# Designing a minibinder for a bacterial HTH HARE-type domain-containing protein

Target sequence: MEFLDAALTVLGEEGRPLHWTVVQDLALRRGYLDPFAQRDIRKHLLAALARGVRDERVLRHGKGVFALAGTPPTPEGPKGMA

Starting binder: SVSASDFPNMKPSAQVNALRELAKSLSKKELKRFAEEIVEEFRKNGKDAERAREFLGEYIDYLYSQ

This is the structural model for those sequences.
């Protein structure tokens, strides 16, 4: 699976904002990425998420947190929920 | 139980999930020692041992940082 496809799939399956390390971990655990056949998974995943943001497929929620475009923001309390 | 020699020929998700299971019972140091055995098994199988070492180091750090 390509890196952007893997990221979009994980974000869609979870349906909420995720830190990129969680996106990476779930993609690995679910078999969407092969860490021993694909080099620099962190670098390529972050580049794919950035491309997703530029293409308006992904929303950046700050500090390494991403969501699918159209995912509702957290409705209660301060932004980010700390 | 999963041994280091099993890793080079396992499916990717099985490799990752085996590491997660081992992290439940091993210390970070113990799992890093096991990872060196995995790296050597990759080398013995003609696979990219340096890539394996890089991923294993990063993923083990992640597992114990959560």
């Amino acid at each position: 699976m390509e890196f952007l496809d893997a990221a979009l799939t994980v974000l869609g399956e979870e349906g909420r904002p995720l830190h990129w390390t969680v996106v990476q971990d779930l993609a690995l655990r679910r078999g969407y990425l092969d860490p021993f056949a694909q080099r620099d998974i962190r670098k390529h995943l972050l580049a794919a998420l950035a491309r997703g943001v530029r293409d308006e497929r992904v929303l950046r929620h700050g500090k390494g947190v991403f969501a699918l475009a159209g995912t509702p923001p957290t409705p209660e309390g301060p932004k980010g929920m700390a | 139980s999963v041994s280091a020699s099993d890793f080079p020929n396992m499916k990717p998700s099985a490799q990752v999930n085996a590491l997660r299971e081992l992290a439940k019972s091993l210390s970070k140091k113990e799992l890093k020692r096991f990872a060196e055995e995995i790296v050597e098994e990759f080398r013995k199988n003609g696979k990219d041992a340096e890539r394996a070492r890089e991923f294993l180091g990063e993923y083990i750090d992640y597992l114990y940082s959560q």

All structures and binding outcomes here are computed predictions, not measurements.

## Helix 4 along the target

Trial 1. Binder R51 touches target F36, A37 and R39, while binder Y59 hydrogen-bonds to target D25 and touches L28. What do R51Y and Y59E do?

Result: A large predicted loss, with no reliable placement of the binder. E59 may repel target D25.

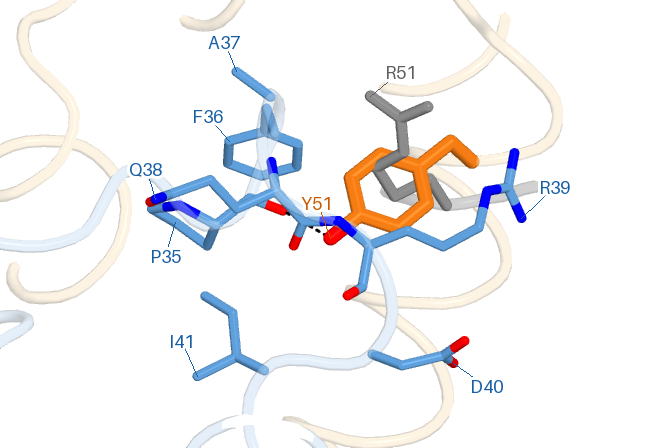
R51Y near target P35 to I41, with the old side chain gray, the new one orange and target residues blue. Here and below, any dashes link polar atoms that lie close in one sampled model; only those that persist from model to model count as bonds in the text.

Trial 2. Binder E54 lies near the like-charged target D40, and binder Y59 meets target D25 and L28. How do E54K and Y59M fare?

Result: Predicted binding is much weaker, and the pose is uncertain. Losing the bond to target D25 may outweigh any relief of repulsion.

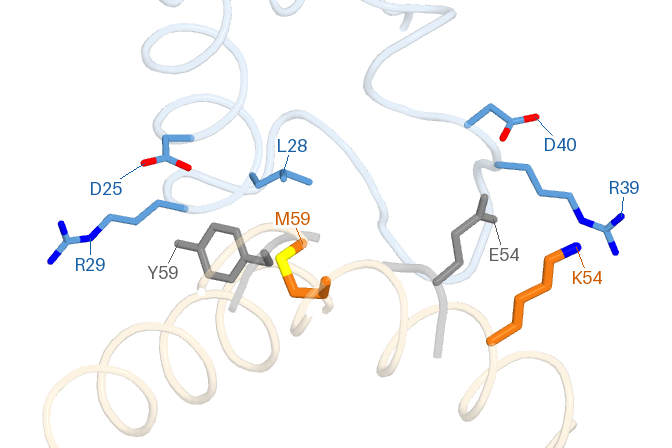
Y59M and E54K with target D25, L28 and D40.

Trial 3. Binder E58 forms a salt bridge with target R42, and binder Y62 touches target T21 and hydrogen-bonds to D25. What follows from E58N and Y62L?

Result: The pair is expected to hurt greatly. No clear pose emerges, perhaps because two polar links go at once.

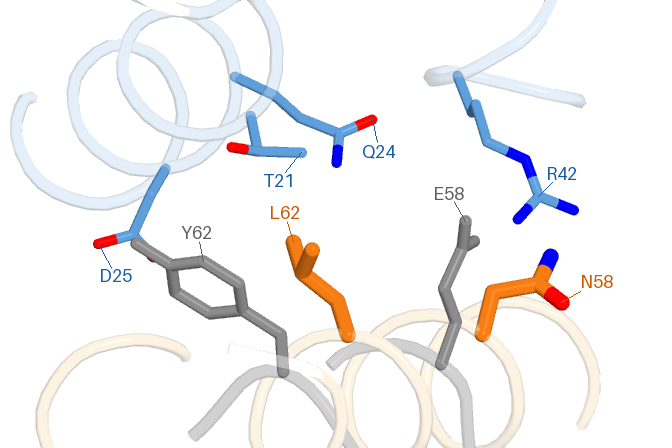
Y62L and E58N with target T21, D25 and R42.

## Helix 2 and neighboring helices

Trial 4. Binder Q15 rests against target F36, and binder N17 hydrogen-bonds to the backbone of target R29. What happens with Q15M and N17H?

Result: A large predicted gain makes this the reference, the design that later trials build on and are compared with. M15 still meets target F36, H17 has no steady contact, and binder P12 gains target P35. Nonpolar methionine plausibly suits the aromatic ring better than glutamine, though neither substitution is tested alone.

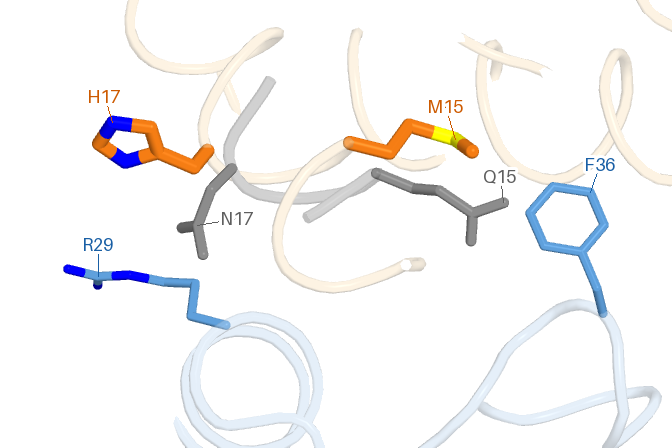
Q15M and N17H with target R29 and F36.

Trial 5. Binder S13 grazes target L28, R29 and G31; binder R51 touches target F36 and R39; binder Y62 meets target T21 and D25. What about S13E, R51P and Y62H?

Result: Predicted binding is far weaker. E13 touches target G31 and P51 keeps both neighbors, but H62 only brushes target D25. The lost hydrogen bond, or proline straining helix 4, could be responsible.

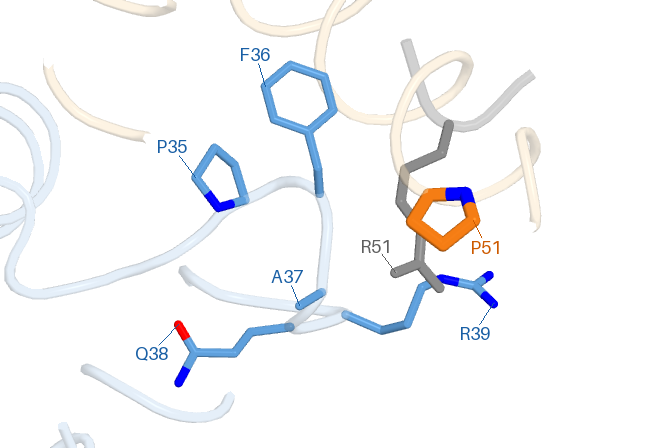
R51P beside target P35 to R39.

Trial 6. Binder K32 and E37, in helix 3, make no lasting target contact. Do K32H and E37R matter?

Result: They are expected to help, and both join the reference. Neither holds a target contact, and binder R51 stops resting on target R39, so the contacts do not explain the gain.

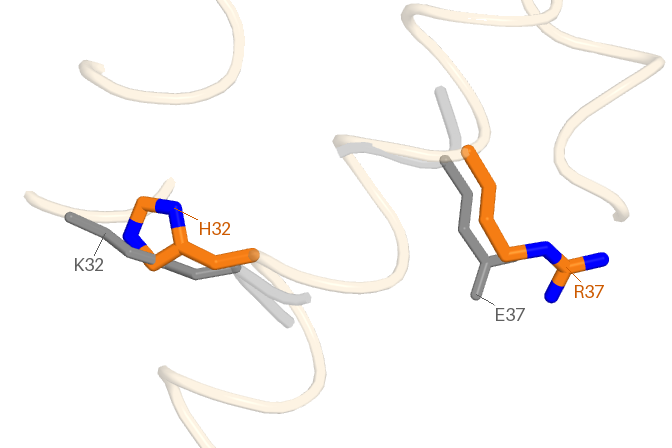
K32H and E37R, with no target residue close enough to draw.

## Around target F36 and D25

Trial 7. Binder F42, R51 and F55 surround target F36. R51 now hydrogen-bonds to the backbone of target P35, and F55 also touches target L28 and P35. How do F42M, R51L and F55L fare?

Result: A large predicted loss, without a dependable pose. Removing two aromatic rings and a hydrogen bond may loosen the pocket around target F36.

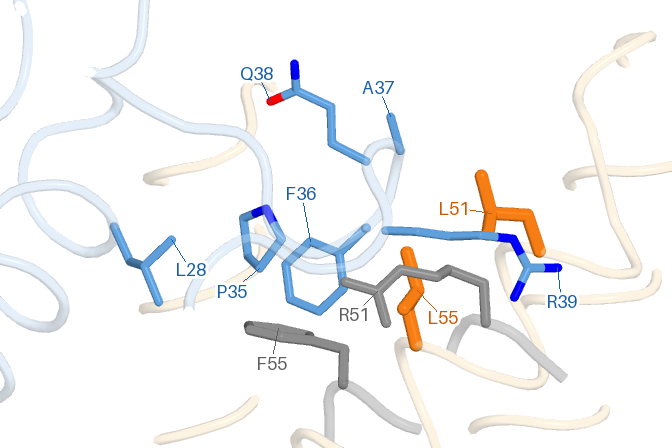
F55L and R51L with target L28, P35 and F36.

Trial 8. Binder R51 bonds to target P35, and binder Y62 to target D25. What do R51F and Y62N do?

Result: Predicted binding is much weaker, with no settled placement. Phenylalanine cannot donate arginine's hydrogen bond, and asparagine may be too short to replace tyrosine.

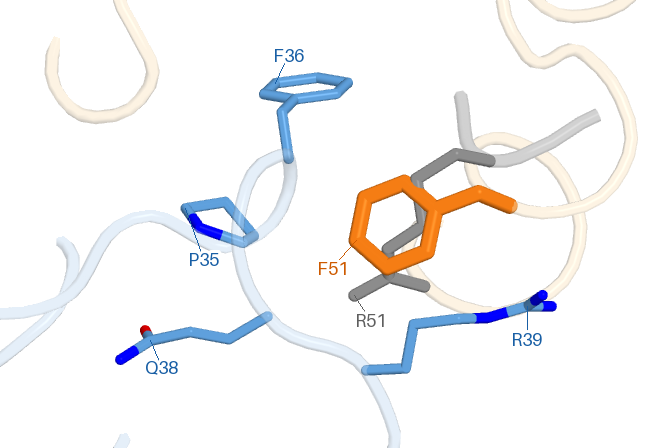
R51F with target P35, F36, Q38 and R39.

Trial 9. Binder M15, F42 and R51 all touch target F36. What comes of M15Y, F42W and R51Y?

Result: They are expected to hurt badly, and the pose is unresolved. Three bulky rings may overcrowd the space around target F36.

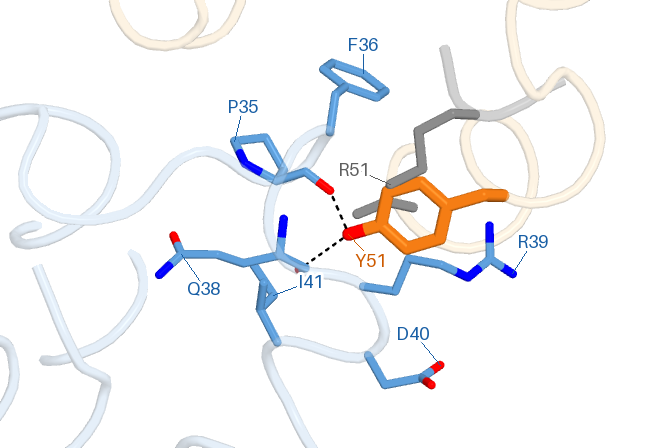
R51Y near target P35, F36 and R39.

Trial 10. Binder A52 lies against target F36, and binder Y62 hydrogen-bonds to target D25. What about A52K and Y62H?

Result: The predicted loss is large, with no trustworthy pose. Lysine may not fit alanine's space, and histidine may reach target D25 poorly.

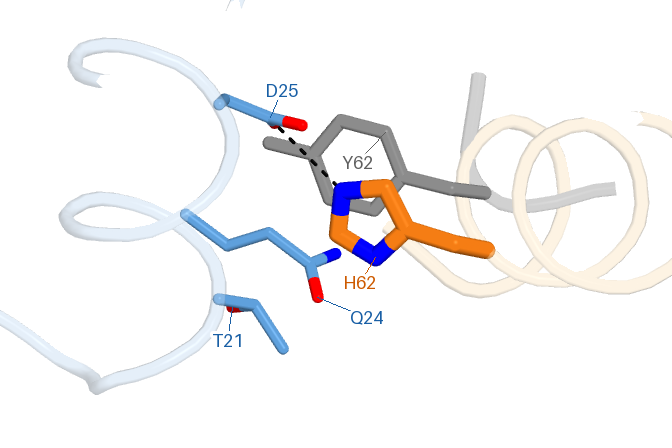
Y62H with target T21, Q24 and D25.

## The target loop and nearby R42

Trial 11. Binder M15 touches target F36, while binder G57 and E58 have no steady contact in the reference. What follows from M15Q, G57S and E58W?

Result: Predicted binding is far weaker. Q15 still touches target F36, S57 makes no lasting contact, and W58 reaches target Q24 and R42. Binder R51 loses its bond to target P35, which may contribute.

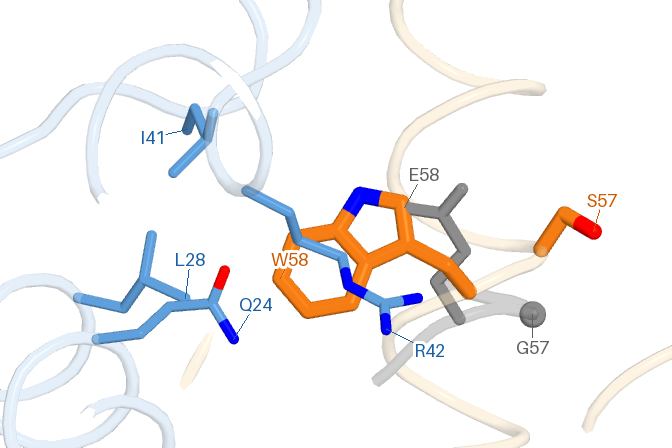
E58W and G57S with target Q24, L28, I41 and R42.

Trial 12. Binder F42 and R51 flank target F36, with R51 bonded to target P35. How do F42I and R51M fare?

Result: A large predicted loss leaves the placement unclear. Both replacements are hydrophobic, which suggests that shape or hydrogen bonding also matters here.

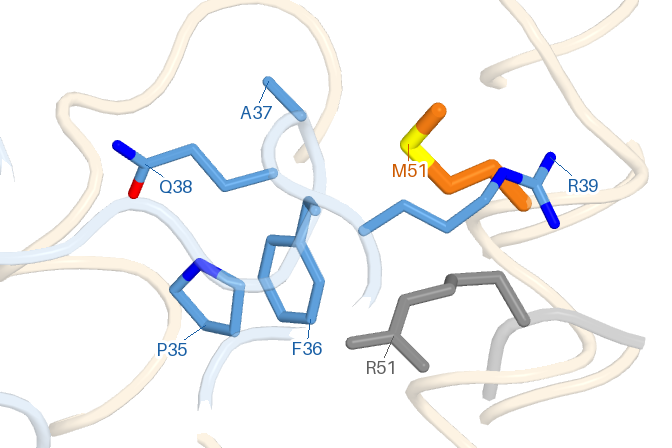
R51M beside target P35 to R39.

Trial 13. Binder M15 meets target F36, and binder E58 has no steady partner. What do M15Q and E58W do without G57S?

Result: They are expected to hurt greatly, so the loss does not require G57S. Q15 stays on target F36, W58 touches target Q24, I41 and R42, and binder D48 gains a salt bridge with target R39. However, target P35 loses its contact with binder P12 and its bond to binder R51. The added contacts apparently cannot offset a poorer hold on target P35 and F36.

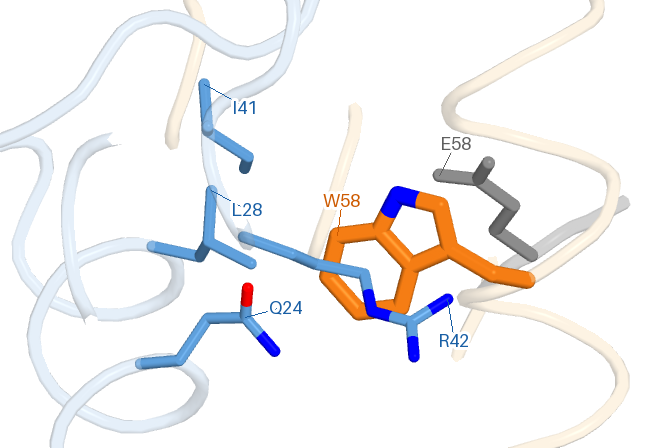
E58W with target Q24, L28, I41 and R42.

Trial 14. Binder R51 holds target P35 and F36, while binder E58 and I60 lack steady contacts. What happens with R51K, E58Y and I60L?

Result: Predicted binding is much weaker. K51 bonds to the backbone of target F36 instead of P35, Y58 bonds to target Q24 and touches R42, and L60 has no lasting partner. Positive charge alone may not replace arginine, although the other substitutions could be responsible.

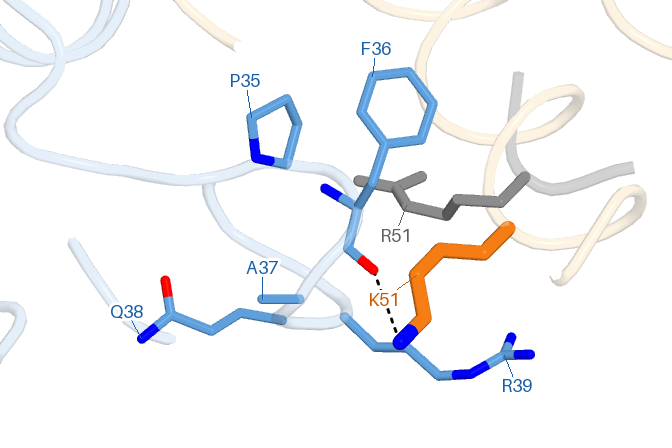
R51K beside target P35 to R39.

## From target D25 to F36

Trial 15. Binder N9 and N45 have no steady target contact, and binder Y59 hydrogen-bonds to target D25 and touches L28. What do N9G, N45R and Y59R do?

Result: Predicted binding is stronger, and all three enter the reference. R59 forms a salt bridge with target D25 and still touches L28, while G9 and R45 make no lasting contact. Binder S13 gains target R29, and binder Y62 loses its bond to target D25. Charge pairing is a likely reason, consistent with the losses in trials carrying acidic E59 or neutral M59, but Y59R is not tested alone.

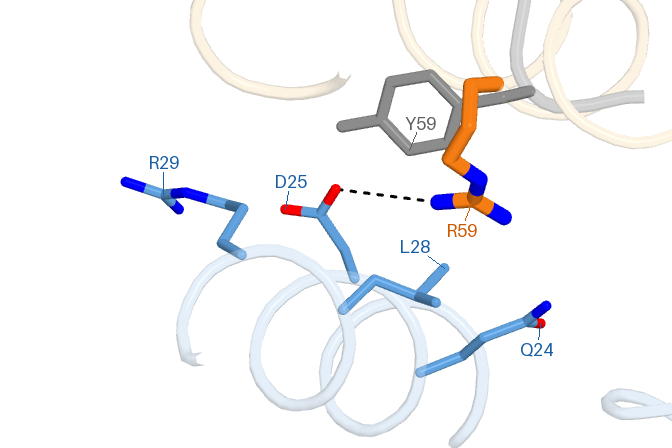
Y59R with target Q24, D25, L28 and R29.

Trial 16. Binder P12 and R51 both touch target P35 and F36, and binder Y62 rests on target T21 and D25. How do P12K, R51W and Y62D fare?

Result: A large predicted loss, with no reliable pose. The fit around the target loop may be disrupted, and D62 may repel target D25.

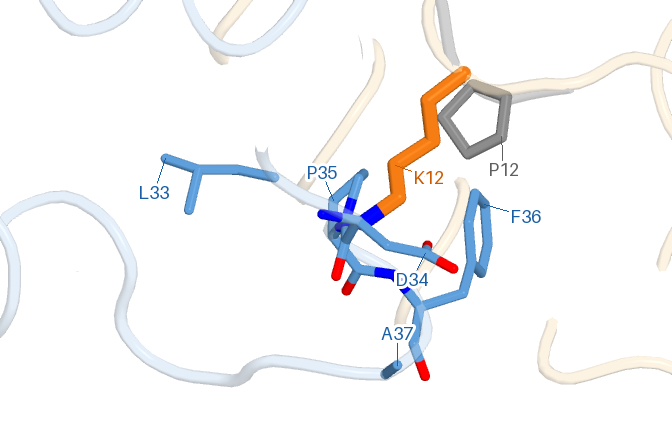
P12K overlaid on the reference pose, near target L33 to A37.

Trial 17. Binder H17 now bonds to the backbone of target R29, binder R51 bonds to that of target P35, and binder R33 has no steady contact. What about H17R, R33K and R51Q?

Result: The set is expected to hurt severely, and the placement is uncertain. R17 may repel target R29, and the shorter Q51 may miss target P35.

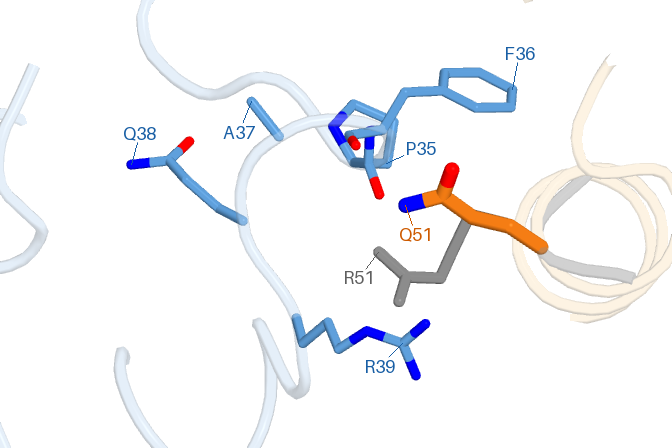
R51Q overlaid on the reference pose, near target P35 to R39.

## The whole interface

The best design comes from trial 15 and carries N9G, Q15M, N17H, K32H, E37R, N45R and Y59R. Its predicted binding is far stronger than the starting binder's, and its interface is modelled with confidence.

Final binder: SVSASDFPGMKPSAMVHALRELAKSLSKKELHRFAERIVEEFRKRGKDAERAREFLGERIDYLYSQ

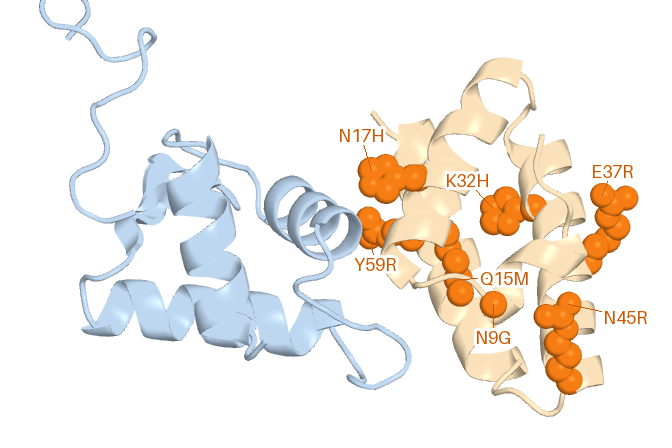
The final complex, with the target pale blue, the binder pale orange and side chains that differ from the start as orange spheres.

The predictions favor a largely nonpolar pocket for target P35 and F36, built from binder P12, M15, F42, A52 and F55, with binder R51 bonding to the loop backbone. At target D25 they favor positive partners, binder R20 and R59, alongside the ring of Y62. Binder F55 and R59 cover target L28, while binder S13, V16 and H17 lie against target R29.

They disfavor designs that crowd the pocket, put acidic residues beside target D25, or carry an aromatic residue at binder position 58. Every trial replacing binder R51 or Y62 gives a large predicted loss. These substitutions always come with others, so individual blame is uncertain, but the predictions favor keeping both residues.